# Side-chain edits in a nanobody against a DUF1330 protein

The target is a DUF1330 domain-containing protein from Alphaproteobacteria, and the surface the binder covers is mostly helical. One stretch displays leucine and phenylalanine among charged side chains. Another offers small alanines, an arginine and a histidine, followed by glutamates and an isoleucine.

Target sequence: MPAYMVILAEINDPAAFRCYALKAAKLITEFGGEYIVRGIGESECLEGDWPDTTRLVISKWPSMATARAFWHSEAYAEIKKLRQGNATVRVRLIEGIEDL

Starting nanobody sequence: ELQLVESGGGLVQAGGSLTVSCAASGRISSINLMGWSRQAPGKERELVAGILSDGYTVYADSVKGRFTISRDNAKNTLYLQMNSLKPEDTAMYYCAALVISSTSSGDFSGKYYWGQGTQVTVSG

In silico complex, binder last:
């Protein structure tokens, strides 16, 4: 079963957050994750109050176990420090449905 | 170079138990994740259990409560205790290690190392 890590970010310091984002992207790839939404393409709010200042990022993982291993790794704990104070982040890990 | 050698696979009846072992040698101190992946015929390899350098464990939902991963640091050996085995658990079981290195610029480089695998077959 694939897993999806969904991230909503309100970024206070874009330059500092970019440093975090580049290192996180590399580490995600090394653990076997893959970005499917990076929040830099065209987007449109179709209903409700969803500020355009909120960045949405989604990564796809081969499993919940793999995604958890990344999230709890010592390597990610070090990278996570780079975004401390620079963004307000909400992260949810969600089990997907079987790929066909 | 990190080397991983599995042992302990075999044939077991449904509902039975089996322990597989993985002996690690070489560059062990830089391992971020050790674990067990399995591959059944016609399927992709999947991580079923892992243990991080600080002892945090992860499990695939299909094996939670039935499988237990553990590590003996003195022997550099990783174990997977498999209980309540089902025919669906039939697969080649591979020991795996992910090694993450930092560069002087703070970038990351990673590599997965794999053992040769040990066959687990669950009948019934």
């Amino acid at each position: 079963m694939p897993a999806y890590m969904v991230i909503l970010a309100e970024i206070n310091d874009p330059a500092a957050f970019r440093c975090y984002a580049l290192k996180a992207a590399k580490l995600i790839t090394e653990f076997g994750g893959e970005y499917i939404v990076r929040g830099i393409g065209e987007s449109e709010c179709l209903e409700g109050d969803w500020p355009d200042t909120t960045r949405l990022v989604i990564s796809k993982w081969p499993s919940m176990a793999t995604a958890r291993a990344f999230w709890h790794s010592e390597a990610y704990a070090e990278i996570k420090k780079l975004r401390q104070g620079n963004a307000t982040v909400r992260v949810r890990l969600i089990e997907g449905i079987e790929d066909l | 170079e990190l080397q991983l050698v599995e042992s302990g696979g075999g044939l077991v009846q449904a509902g039975g138990s089996l322990t597989v072992s993985c002996a690690a040698s070489g560059r062990i101190s830089s391992i971020n994740l050790m674990g067990w992946s399995r591959q059944a015929p016609g399927k992709e390899r999947e991580l079923v259990a892992g243990i991080l350098s600080d002892g945090y464990t992860v499990y695939a939902d299909s094996v939670k409560g039935r499988f237990t991963i553990s590590r003996d640091n003195a022997k550099n050996t990783l174990y997977l205790q498999m209980n309540s085995l089902k025919p669906e658990d039939t697969a080649m079981y591979y020991c795996a290690a992910l090694v993450i290195s930092s560069t002087s610029s703070g970038d990351f480089s990673g590599k997965y190392y794999w053992g040769q695998g040990t066959q687990v077959t669950v009948s019934g």

Numbering runs sequentially along each chain, without an antibody scheme. At the start, the binder's CDR2 loop lies along target residues Ala65 to Glu74, while CDR3 covers target Lys23, Leu27, Glu30, Phe31 and Ile79.

Every structure and outcome here is a computational prediction, not a laboratory measurement. Each variant is made from, and compared with, the best design so far, called the reference.

## Asp54 to Asn and Gly110 to Ser

Given Asp54 to Asn and Gly110 to Ser, the variant is expected to far surpass the starting design in binding. In CDR2, Asp54 has no stable contact, whereas Asn54 hydrogen-bonds to the backbone of target His72 and rests against Glu74. Removing a negative charge beside that glutamate plausibly helps.

In CDR3, Gly110 bonds to target Glu30 through its backbone, while Ser110 both hydrogen-bonds to it and packs against it. Binder Asp61 loses its salt bridge to target Arg68. Neither edit can be credited alone, and both carry forward.

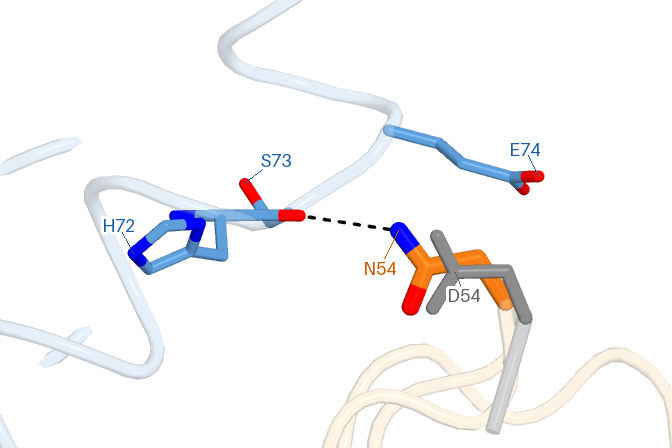
Asp54 to Asn, with the old side chain gray, the new one orange, and target His72, Ser73 and Glu74 blue. Each close-up shows one of several predicted models, with close polar atoms joined by dashes; the text goes by what most predictions agree on, which may be fewer bonds.

## Ile100 to Tyr

Compared with the reference, the binder carrying Ile100 to Tyr shows a large loss of predicted affinity. This CDR3 isoleucine lies against target Leu27 and Phe31. Tyrosine leaves both for Ala75, suggesting that its long, polar-tipped ring fits the hydrophobic patch poorly. Binder Phe108 gains contact with target Lys26, but binder Leu33 loses target Ala69.

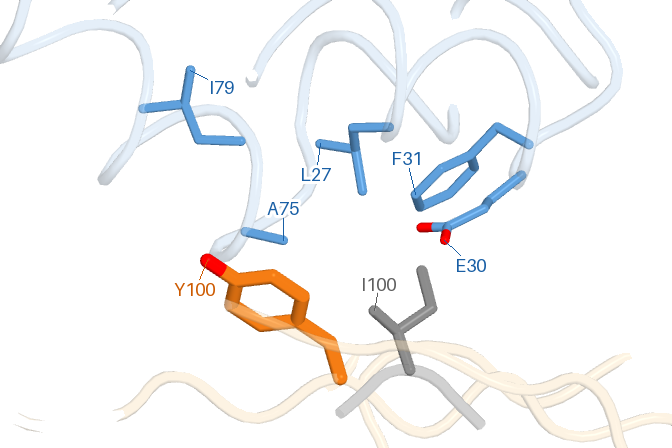
Ile100 to Tyr, with target Leu27, Phe31, Ala75 and Ile79.

## Val58 to Trp

The Val58 to Trp variant is predicted to bind much less strongly than the reference. In CDR2, valine nestles against target Ala65, Arg68 and Ala69. With tryptophan, the binder cannot be placed reliably. The alanines probably let the helix approach too closely to leave room for an indole ring.

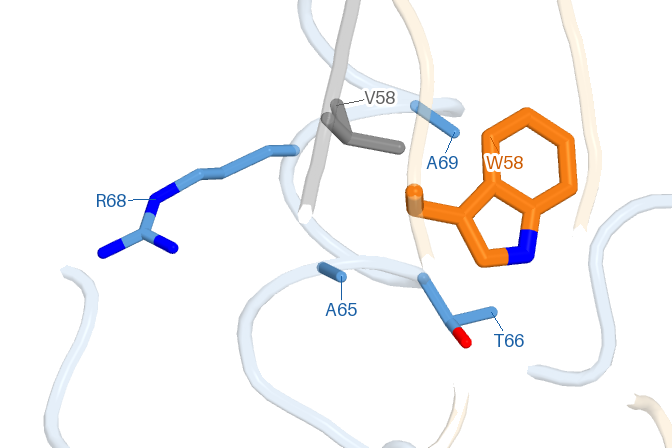
Val58 to Trp, with target Ala65, Thr66, Arg68 and Ala69.

## Val58 to Ile and Tyr59 to Glu

Against the reference, the variant with Val58 to Ile and Tyr59 to Glu loses heavily on computed affinity. Ile58 keeps target Ala65 and Ala69 but loses Arg68. Binder Tyr59 grazes target Ala65 and Arg68, and Glu59 grazes only Ala65. Binder Leu33 also parts from target Phe31. Either edit could be responsible.

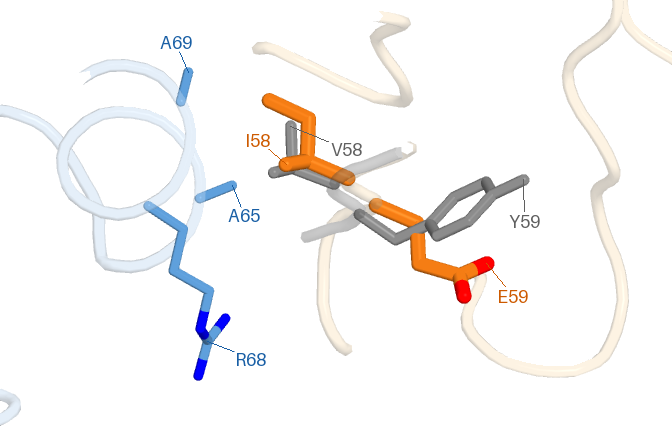
Val58 to Ile and Tyr59 to Glu, with target Ala65, Arg68 and Ala69.

## Tyr56 to Gln

The binder bearing Tyr56 to Gln is modelled to engage the target far less tightly than the reference does. This CDR2 tyrosine both hydrogen-bonds to target His72 and lies against it. With glutamine, no dependable binding arrangement emerges. An amide can form hydrogen bonds, but presumably cannot replace the ring's broad packing surface.

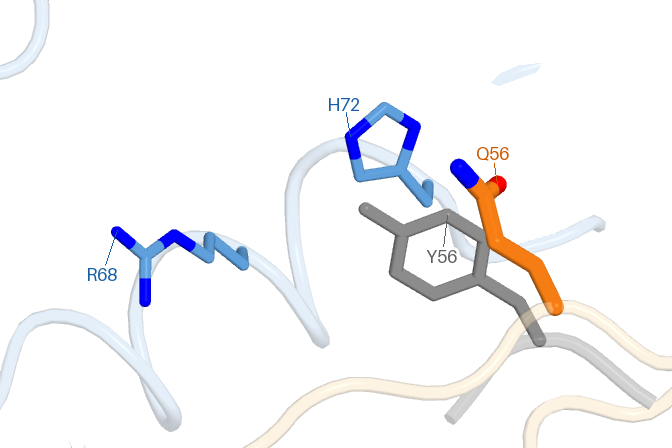
Tyr56 to Gln, with target Arg68 and His72.

## Val58 to Ile

The model estimates that Val58 to Ile, on its own, greatly diminishes binding. Valine's fit against target Ala65, Arg68 and Ala69 gives way to an uncertain placement of the binder. Even one added carbon appears too much here, and the earlier paired loss need not depend on Glu59.

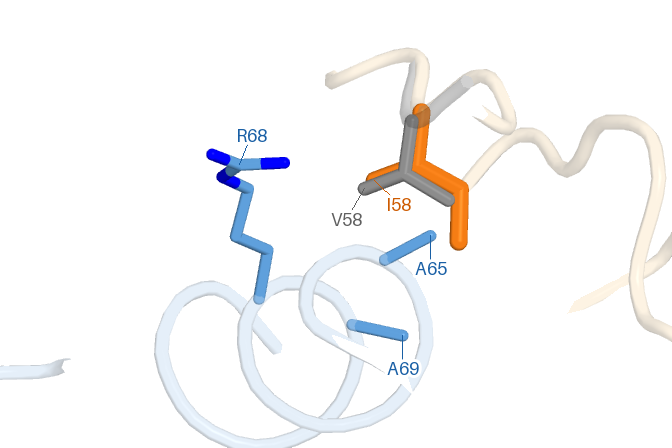
Val58 to Ile, with target Ala65, Arg68 and Ala69.

## Leu52 to Phe and Val58 to Arg

Given Leu52 to Phe and Val58 to Arg, the variant is expected to fall far short of the reference in binding. Binder Leu52 covers target Ala69, His72 and Ser73, adjoining the patch under Val58. With both CDR2 residues enlarged, the complex has no trustworthy geometry. Crowding is a likely cause, and the new arginine may also repel target Arg68.

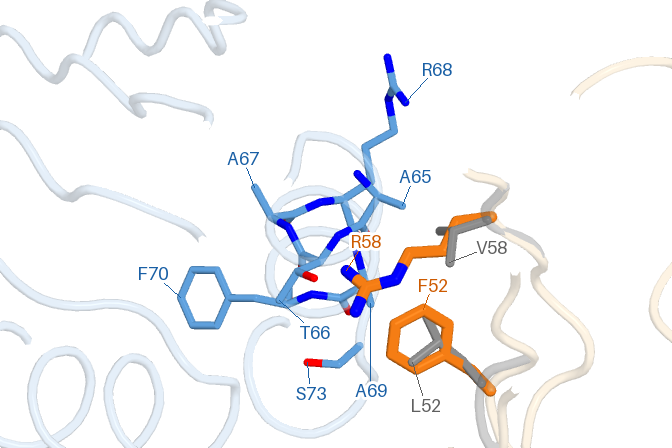
Leu52 to Phe and Val58 to Arg, laid onto the reference's pose, with target Ala65, Arg68, Ala69 and Ser73.

## Tyr56 to Asn and Gly106 to Tyr

Compared with the reference, the binder carrying Tyr56 to Asn and Gly106 to Tyr shows a steep drop in predicted affinity. In the reference, Tyr56 holds target His72 and Gly106 only brushes target Lys23. The variant has no reliable pose. Losing the ring at position 56 could explain this, as could restricting CDR3 by replacing a flexible glycine.

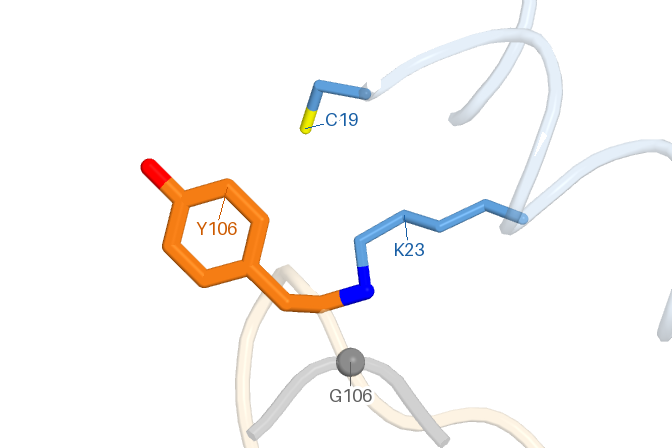
Gly106 to Tyr, with target Cys19 and Lys23.

## Leu33 to Val and Asp107 to Gln

The variant with Leu33 to Val and Asp107 to Gln is computed to bind much less strongly than the reference. In CDR1, Leu33 spans target Phe31 and Ala69, while the shorter valine reaches only Phe31. In CDR3, Asp107 forms a salt bridge with target Lys26, which neutral glutamine scarcely meets. Both losses may contribute.

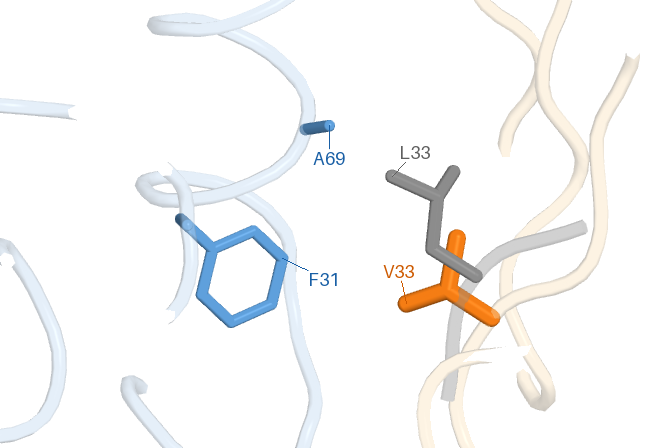
Leu33 to Val, with target Phe31 and Ala69.

## Tyr56 to Asn

Against the reference, the Tyr56 to Asn variant loses by a wide margin on predicted affinity. Without tyrosine's packing and hydrogen bond to target His72, the binder's position is again uncertain, even with Gly106 intact. Amides of both lengths fare poorly, which supports a role for the ring.

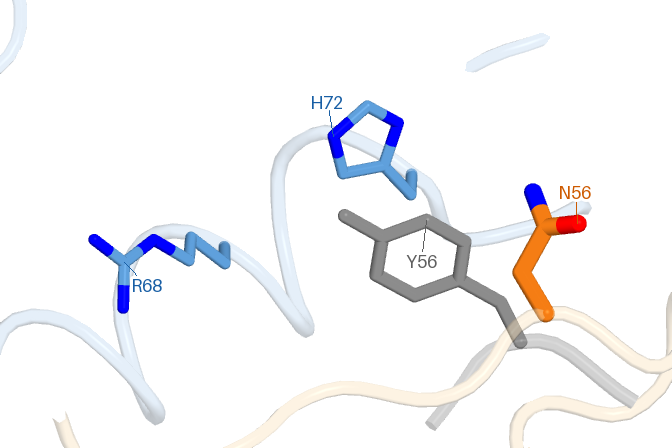
Tyr56 to Asn, with target Arg68 and His72.

## Tyr112 to Trp

The binder bearing Tyr112 to Trp is modelled to engage the target more tightly than the reference does. This CDR3 tyrosine only skims target Glu30 and Phe31. Tryptophan hydrogen-bonds to the Glu30 backbone, plausibly through its indole NH.

Neighboring contacts shift too, so the gain may be distributed. Binder Asp107 gains a salt bridge to target Lys23, and binder Phe108 exchanges packing against that lysine for a backbone hydrogen bond to target Lys26. Binder Ile100 trades target Leu27 for Ala75, and binder Leu33 loses target Ala69. Trp112 carries forward into the new reference.

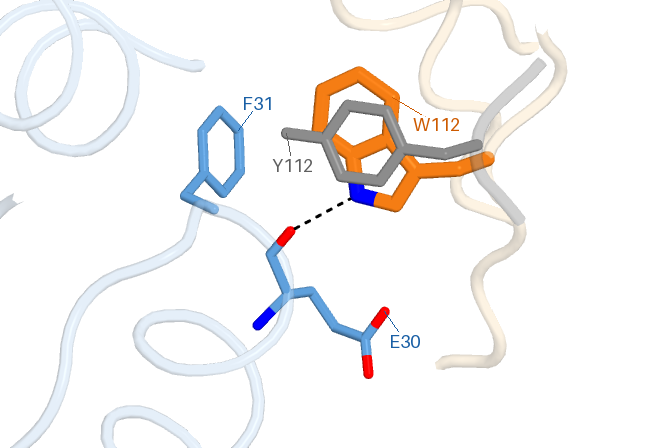
Tyr112 to Trp, with target Glu30 and Phe31.

## Leu33 to Phe and Ser110 to Lys

The model estimates that Leu33 to Phe with Ser110 to Lys sharply diminishes binding. In the reference, Leu33 touches target Phe31 and Ser110 hydrogen-bonds to target Glu30. The variant finds no convincing placement. Although lysine complements glutamate in charge, the extra bulk at one or both positions may outweigh any attraction.

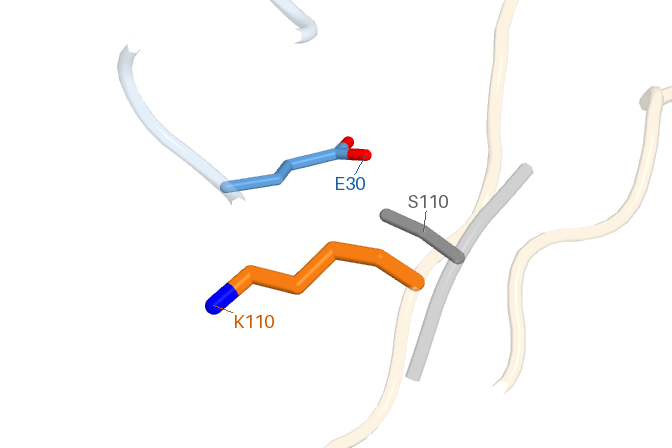
Ser110 to Lys, with target Glu30.

## Leu52 to Phe and Ile100 to Leu

Given Leu52 to Phe and Ile100 to Leu, the variant is expected to fall far below the reference in binding. Leu52 normally sits against target Ala69, His72 and Ser73, and Ile100 against target Phe31 and Ala75. Both edits preserve hydrophobicity while changing shape, but the resulting pose is too uncertain to show which matters.

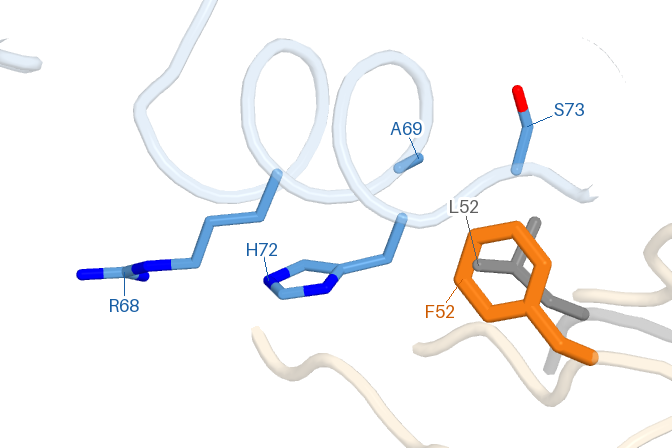
Leu52 to Phe, with target Arg68, Ala69, His72 and Ser73.

## Ile100 to Leu

Compared with the reference, the binder carrying only Ile100 to Leu shows a large loss of computed affinity. Leucine contacts target Leu27 in place of Phe31 and Ala75. Because the two side chains are isomers, the position of the branch seems to govern the fit. This edit could also account for the preceding result, leaving the effect of Phe52 unresolved.

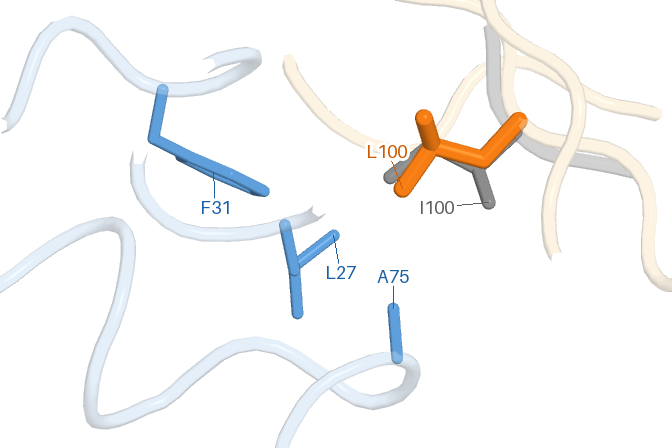
Ile100 to Leu, with target Leu27, Phe31 and Ala75.

## Tyr59 to Phe and Leu98 to Met

The variant with Tyr59 to Phe and Leu98 to Met is predicted to bind about as strongly as the reference. Either ring at position 59 only grazes target Ala65, so the hydroxyl appears dispensable. In CDR3, flexible, nonpolar methionine preserves leucine's contact with target Phe31. Neither edit carries forward.

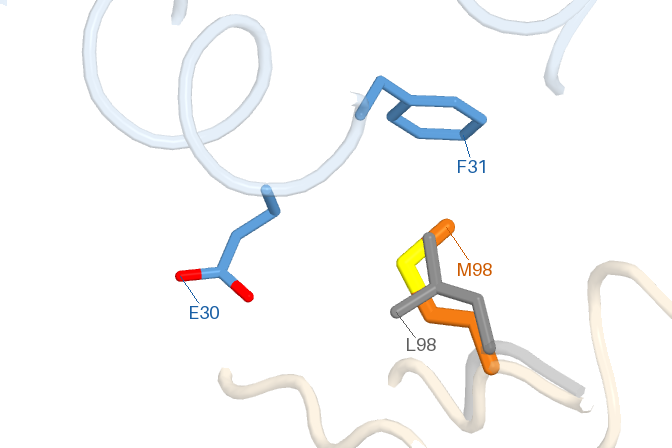
Leu98 to Met, with target Glu30 and Phe31.

## Ile100 to Thr

Against the reference, the Ile100 to Thr variant loses badly on predicted affinity. Threonine gives up target Phe31 and Ala75 and finds no lasting replacement. It branches at the same carbon as isoleucine but is shorter and polar, so branching alone is apparently insufficient.

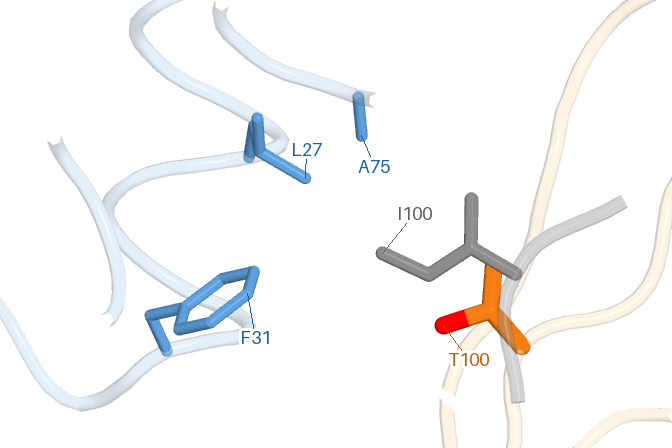
Ile100 to Thr, with target Leu27, Phe31 and Ala75.

## Ser102 to Ile

The binder bearing Ser102 to Ile is modelled to engage the target more tightly than the reference does. This CDR3 serine makes no persistent contact, whereas isoleucine reaches target Ala75, Glu78 and Ile79. It probably extends the buried nonpolar surface beside binder Ile100, helped by the carbon portion of the glutamate side chain. The edit is kept.

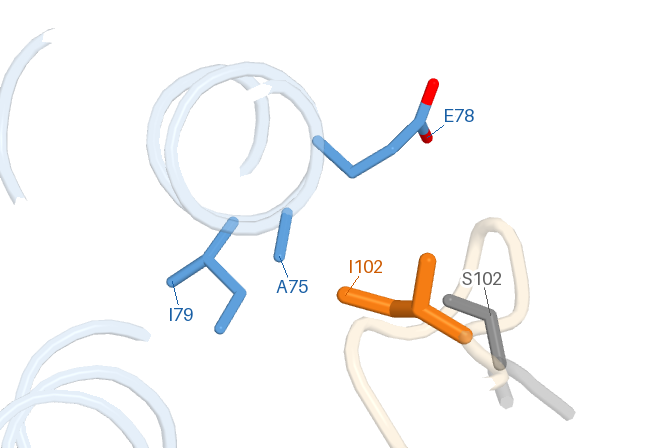
Ser102 to Ile, with target Ala75, Glu78 and Ile79.

## The resulting design

The best design overall combines Asp54 to Asn, Ser102 to Ile, Gly110 to Ser and Tyr112 to Trp. Its predicted binding is far better than the starting design's, and its interface is modelled with confidence.

Final sequence: ELQLVESGGGLVQAGGSLTVSCAASGRISSINLMGWSRQAPGKERELVAGILSNGYTVYADSVKGRFTISRDNAKNTLYLQMNSLKPEDTAMYYCAALVISITSSGDFSSKWYWGQGTQVTVSG

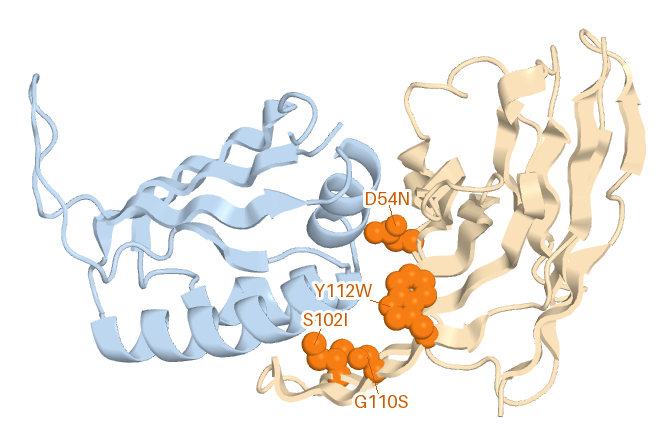
The whole final complex, with the target pale blue, the binder pale orange, and side chains that differ from the start as orange spheres.

## What this target wants from a binder

In CDR2, the predictions favor a compact valine at position 58 against target Ala65, Arg68 and Ala69, and a tyrosine at 56 against target His72. Binder Leu52 packs between these sites. Neutral Asn54 near target Glu74 and small, polar Ser110 in CDR3 near target Glu30 are favored as a pair.

Elsewhere in CDR3, they favor isoleucine at 100 against target Phe31 and Ala75, another isoleucine at 102 reaching target Ile79, and tryptophan at 112 bonding to the target's Glu30 backbone. Binder Asp107 and Phe108 supply charge pairing and packing around the target lysines, though neither is edited alone. Position 98 appears to accept leucine or methionine.

The predictions argue against enlarging binder Val58, replacing Tyr56 with an amide, or altering the shape or polarity of Ile100. They favor preserving these close fits while adding contacts from positions that make little or none.